# Mutating a nanobody against a Chloroflexota beta flower protein

A tyrosine on a loop of the target, a 4-fold beta flower domain-containing protein from a Chloroflexota bacterium, lay nestled among the side chains of the starting nanobody. The site also held an arginine and a run of acidic residues.

Target sequence: MAKKKRKERPGYIWNTYGDWCATLVDGHIWDLRGNWIGWIDENRDVYKADGEWIGTLSRDMRILRKRTARSRALQEHIPETPPKPELPARATLPPSFAELTYSEIDVLEEDPQAFQRISDLKKDMD

Starting nanobody: QVQLVETGGGLVQAGGSLRLSCAASGNTNSIGDMGWFRQAPGKQRELVAAITGRGRKFYADSVKGRFTISRDNTKGSVYLQMNSLKPEDTAVYYCAASSGSFAVLSGDYWGRGTQVTVSS

Nothing here was measured: the structures and all effects on binding are a prediction model's guesses, presumably sensible ones. Numbering is sequential along each chain and follows no antibody scheme.

At the start, binder D33, L47, A50, F58 and L105 surrounded that tyrosine, target Y102. Binder D33 also paired with target R67, while CDR2 and CDR3 reached the target's acidic run of E109, E110 and D111.

## Trial 1: G32W/D33E/G100R/F102I

Neither binder glycine had a steady partner. D33 bridged to target R67 and hydrogen-bonded to target Y102, while binder F102 lay against target I105, V107, E110 and D111. The combination was computed to be favorable and became the current lead.

W32 now rested on target E110, E33 kept only the salt bridge, and I102 touched target R65 and V107. R100 found no lasting partner, and binder L105 left the target tyrosine. The added tryptophan surface may have helped, but no mutation was isolated.

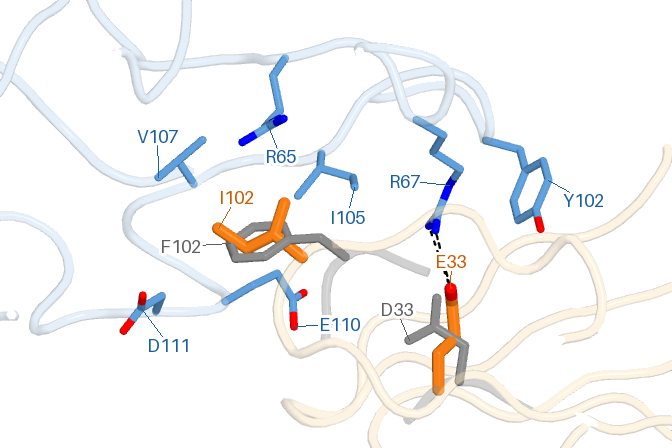
F102I and D33E near target R65, R67, Y102 and V107, with old side chains gray, new ones orange and target residues blue. In every panel, a dashed line is a polar contact in that particular model; the text goes by what most predictions agree on, which may be fewer bonds.

## Trial 2: R56L

Binder R56, in CDR2, touched target T16 and L100 and formed a salt bridge with E109. The leucine variant was predicted to bind more tightly and was carried forward.

L56 kept only target T16, but the nanobody shifted, letting binder T52 hydrogen-bond to target Y17 and E109. The new seating probably outweighed the lost salt bridge.

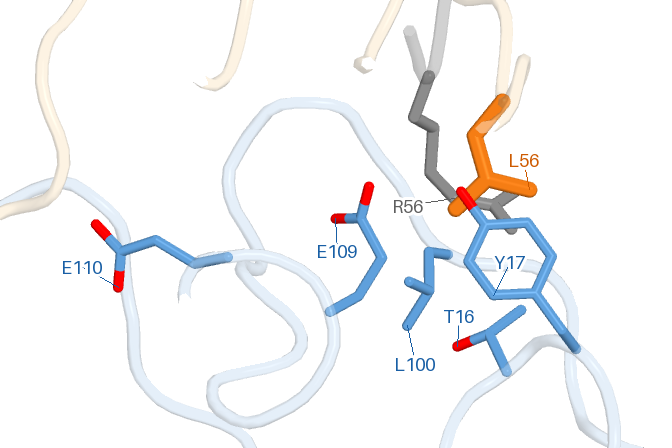
R56L with target T16, Y17, L100 and E109.

## Trial 3: T52R/A103N

Binder T52 held those hydrogen bonds to target Y17 and E109, whereas A103 in CDR3 made no steady contact. The pair was expected to help, and both mutations were kept.

R52 lay against target E109 and hydrogen-bonded to the backbone of target Y102 and E104, despite the nearby positive charge of target R67. N103 stayed unengaged, and CDR3 lost contacts with target D111 and A114. Arginine's reach to the backbone seemed the likelier cause, though the two mutations came together.

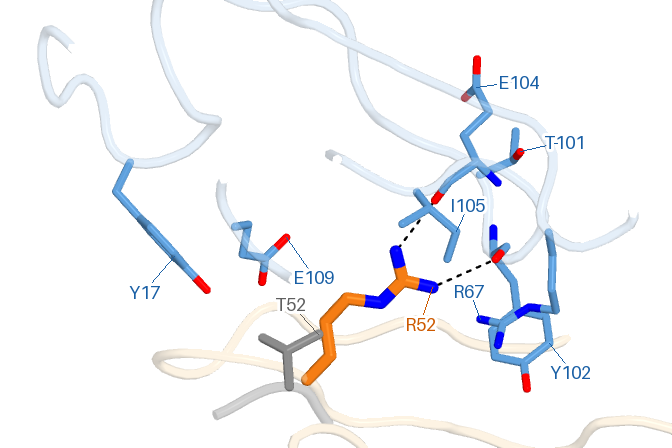
T52R among target Y17, R67, Y102, E104 and E109.

## Trial 4: R52S

Serine replaced binder R52, which spanned the target backbone and E109. By the model, this variant was far less likely to bind, and it was dropped.

The nanobody could no longer be placed reliably. Serine can donate a hydrogen bond, but was presumably too short to reach the same partners.

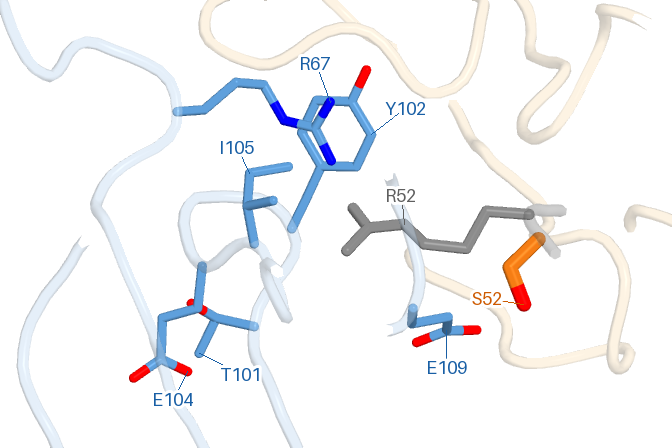
R52S with target Y102, E104 and E109.

## Trial 5: W32F/R52Q/L56F/I102R

In the current lead, W32 touched target I105, E109 and E110, and R52 bonded to the target backbone. L56 covered target T16 and Y17, and I102 met target D111 and R117. The set was computed to be strongly unfavorable and was discarded.

No dependable complex emerged. Losing R52 might have sufficed, given the serine result, but the other mutations could have contributed.

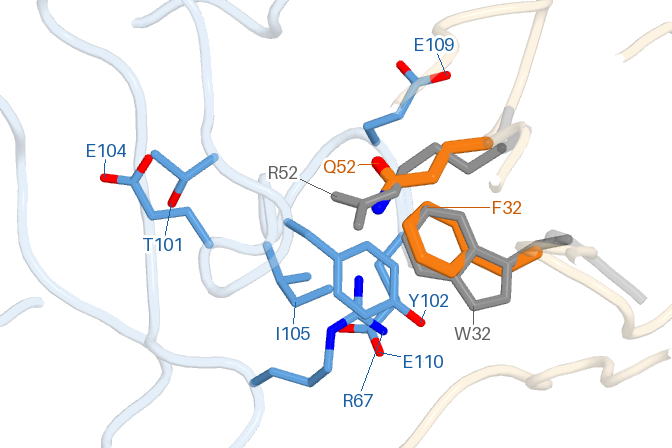
R52Q and W32F near target E104, I105, E109 and E110.

## Trial 6: E33R/R54H/F58V/R100I

Binder E33 paired with target R67, and R54 engaged target Y17 and D19. F58 lay across target L100, T101 and Y102, while R100 bonded to the backbone of target E110. The variant was expected to be a much weaker binder, so the current lead stood.

Its position on the target was uncertain. Reversing the charge opposite target R67 was one plausible cause, and shrinking F58 another.

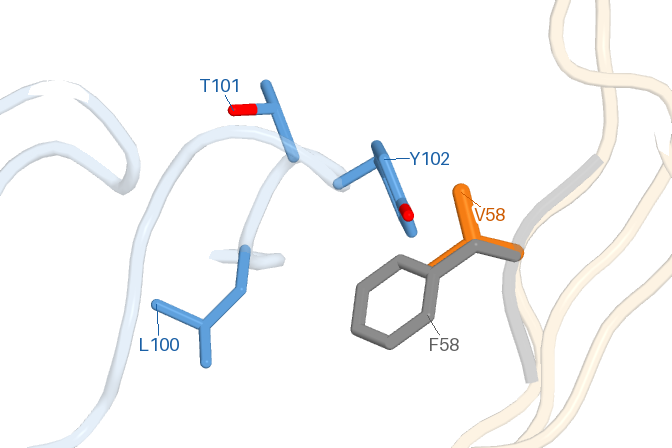
F58V with target L100, T101 and Y102, the variant superimposed on the earlier design's pose.

## Trial 7: G107A

Binder G107, in CDR3, had no steady contact with the target. Alanine made the design more likely to bind, by the model, and joined the current lead.

A107 had no partner either, but contacts changed elsewhere. W32 gained a hydrogen bond to the backbone of target E109, R52 formed a salt bridge with that glutamate, and S101 settled against target R67. In exchange, W32 left target I105, R52 released the backbone of target Y102, and I102 left target D111. Alanine may have acted indirectly by restricting the loop's flexibility.

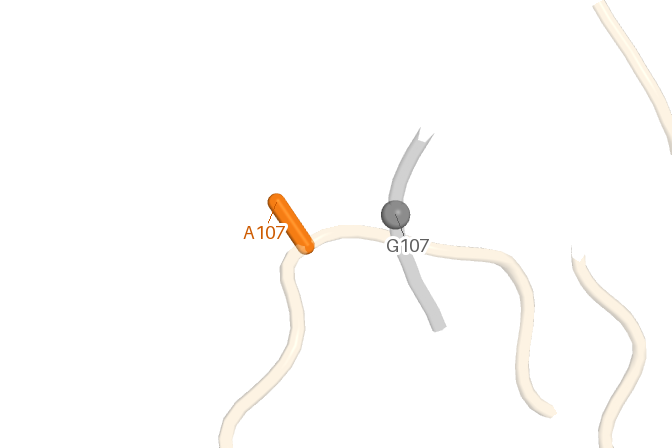
G107A, with no target residue near enough to be drawn.

## Trial 8: L56P/F58V

Binder L56 rested on target T16 and Y17, and F58 on the target loop from L100 to Y102. The double mutant was predicted to bind far more weakly and was set aside.

The model found no convincing arrangement. Proline may have distorted CDR2, and valine offers much less surface than an aromatic ring.

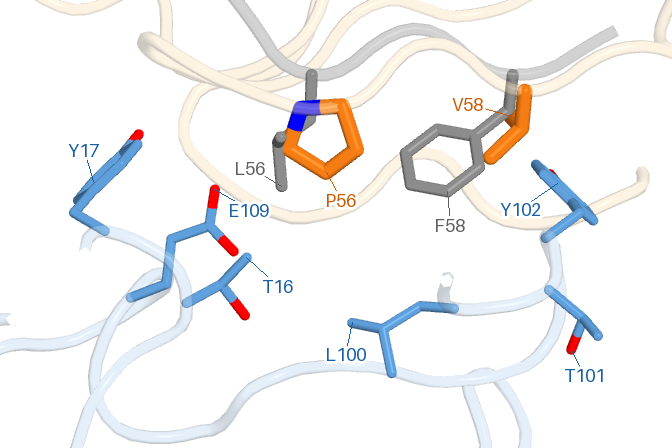
F58V and L56P with target T16, Y17, L100, T101 and Y102.

## Trial 9: R100K

Binder R100 touched target E110 and bridged to D111, close to the positive target R117. Lysine was computed to be about neutral, and arginine stayed.

K100 retained only the contact with target E110. Perhaps the salt bridge was worth little, or its loss was offset by less repulsion from target R117.

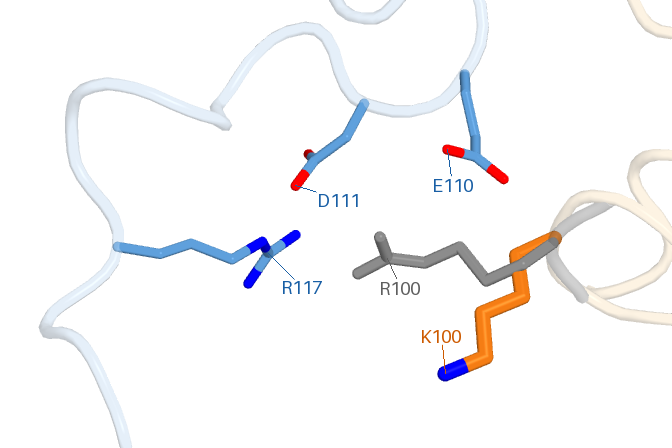
R100K beside target E110, D111 and R117.

## Trial 10: E33Y/I102Y

Both binder residues held target R67, E33 through a salt bridge and I102 through its own backbone. The tyrosines were expected to hurt badly and were not kept.

There was no trustworthy pose to inspect. Lost charge pairing or crowding around target R67 could each have been responsible.

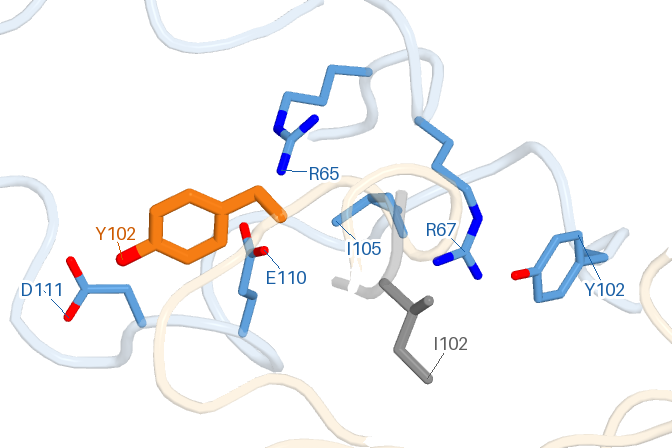
I102Y near target R65, R67 and I105, the variant overlaid on the earlier design's pose.

## Trial 11: A50I

The methyl group of binder A50 sat against target Y102. With isoleucine, the design was predicted to bind more weakly, so alanine remained.

I50 only grazed the tyrosine, and CDR2 lost its salt bridges to target E109 and D19 and its contact with T16. The branched side chain probably wedged the surfaces apart.

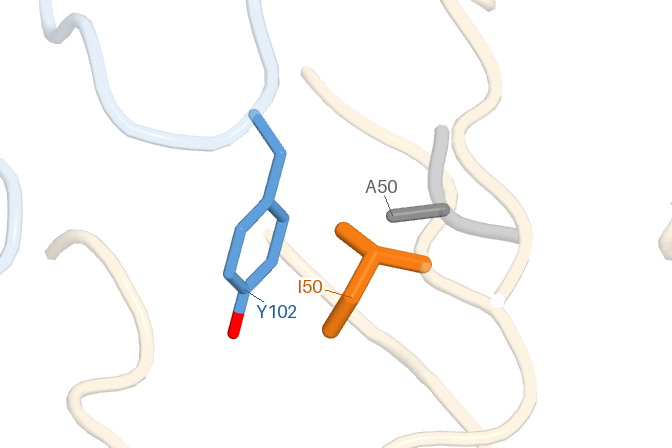
A50I next to target Y102.

## Trial 12: R52V/F58I

Binder R52 linked target E109 and the backbone of E104, while F58 covered the loop bearing target Y102. The mutant was much less likely to bind, by the model, and went no further.

Its placement was unresolved. Valine cannot make arginine's polar bonds, a likely cost, while the effect of F58I could not be separated.

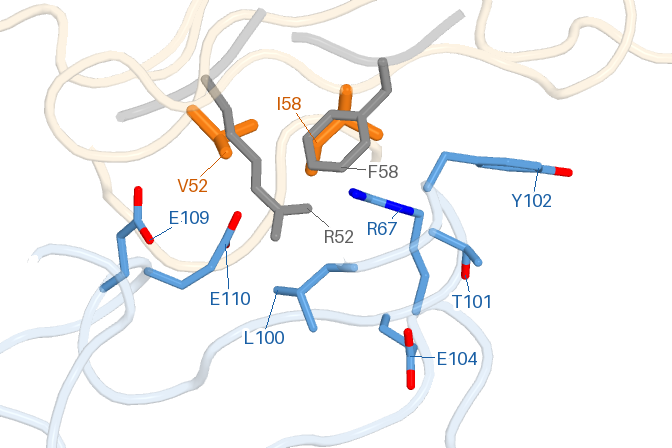
R52V and F58I with target L100, Y102, E104 and E109.

## Trial 13: R52K

Lysine replaced binder R52, the partner of target E109 and the E104 backbone. This mutation was computed to be strongly unfavorable, and arginine was retained.

K52 kept the salt bridge and remained near target R67, but missed the backbone hydrogen bond. W32 also lost its bond to target E109, and S101 left target R67. Charge alone therefore seemed insufficient, perhaps because arginine's guanidinium group can donate hydrogen bonds across a wider span.

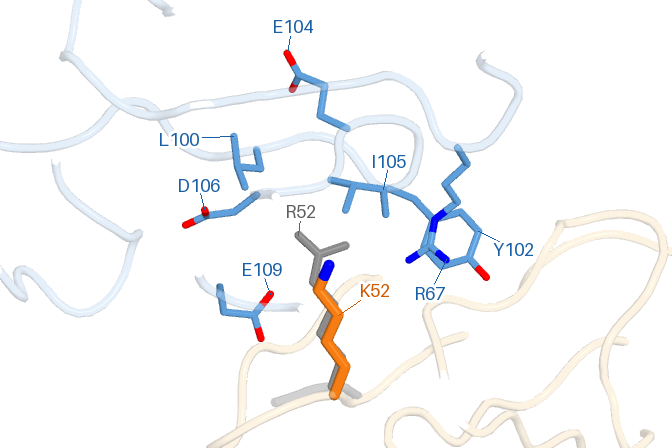
R52K among target R67, E104 and E109.

## Trial 14: R52T/L56W/R100H/S101L

Binder R52 held target E104 and E109, L56 met target T16 and Y17, and R100 met target E110 and D111. S101 sat against target R67 and I105 and hydrogen-bonded to E110. A far weaker binder was expected from these mutations, and none was adopted.

The complex could not be modelled with confidence. Threonine had been tolerated at position 52 earlier, but giving up arginine along with the S101 hydroxyl may have removed too much polar bonding.

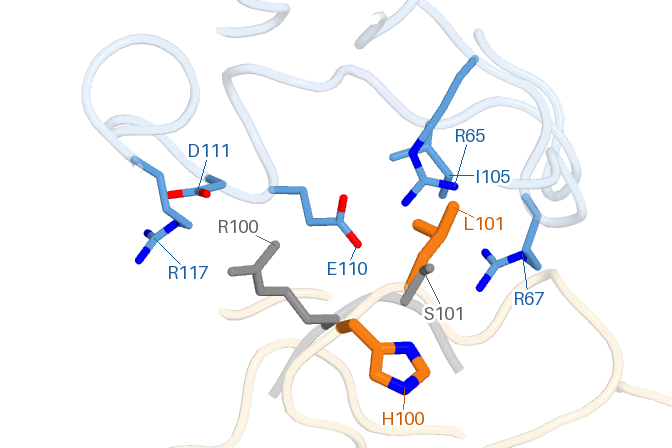
S101L and R100H near target R67, I105, E110 and D111, the variant placed on the earlier design's pose.

## Trial 15: G53R/I102Y

Binder G53 only brushed target Y17 and E109, and the I102 backbone bonded to target R67. Together the mutations were expected to hurt greatly, leaving the current lead unchanged.

R53 just skimmed target E110, and the binder's new tyrosine leaned on target R117. W32 regained target I105, but binder positions 101 and 102 both let go of target R67, a plausible source of the penalty.

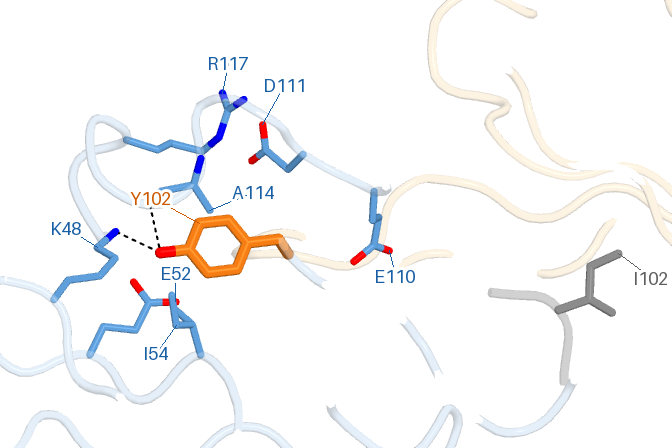
I102Y with target E110, D111, A114 and R117, the old binder superimposed on the new pose.

## Trial 16: I102Q

Binder I102, whose backbone bonded to target R67, was mutated alone. The glutamine variant was predicted to bind more weakly and was not retained.

Q102 lay against target R117 instead. S101 left target R67, and both the W32 hydrogen bond and the R52 salt bridge to target E109 disappeared. New contacts from W32 to target I105 and from R100 to the backbone of target E110 apparently did not compensate. This side chain may have influenced how CDR3 sat.

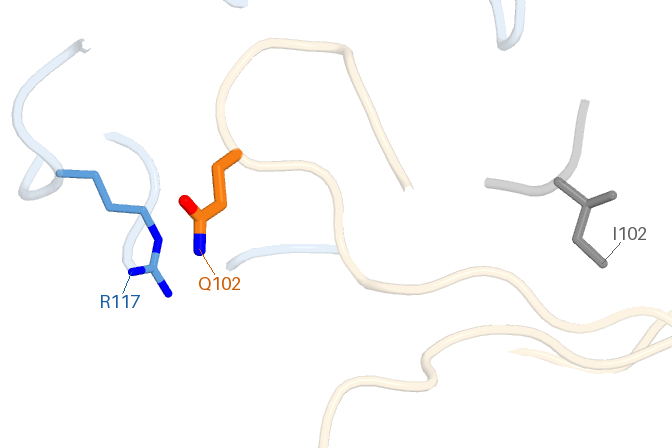
I102Q beside target R117, the old binder overlaid on the new pose.

## The design carrying G32W/D33E/T52R/R56L/G100R/F102I/A103N/G107A

The best design came from trial 7. It was predicted to bind far more tightly than the starting nanobody, with a confidently modelled interface.

Final sequence: QVQLVETGGGLVQAGGSLRLSCAASGNTNSIWEMGWFRQAPGKQRELVAAIRGRGLKFYADSVKGRFTISRDNTKGSVYLQMNSLKPEDTAVYYCAASSRSINVLSADYWGRGTQVTVSS

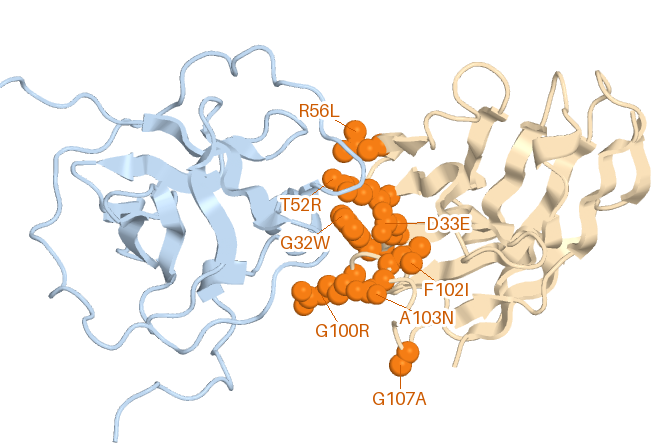
The whole final complex, with the target pale blue, the binder pale orange and side chains that differ from the start as orange spheres.

The predictions favored arginine at binder position 52, reaching both target E109 and the backbone of E104. Even lysine was a poor substitute. Around target Y102 they favored a small A50, accompanied by L47, which was never varied, and an aromatic F58, which was replaced only in combinations. Leucine was preferred to arginine at binder position 56, beside target T16 and Y17, while binder R54 paired with target D19.

The favored design also held target R67 with an acidic E33, a small S101 and the backbone of I102, and laid W32 over target E109 and E110, though most of these contributions were not isolated. Binder position 100 accepted arginine or lysine, and alanine was preferred to glycine at 107. The predictions argued against replacing R52, adding bulk at position 50, or making CDR3 mutations that drew the loop away from target R67.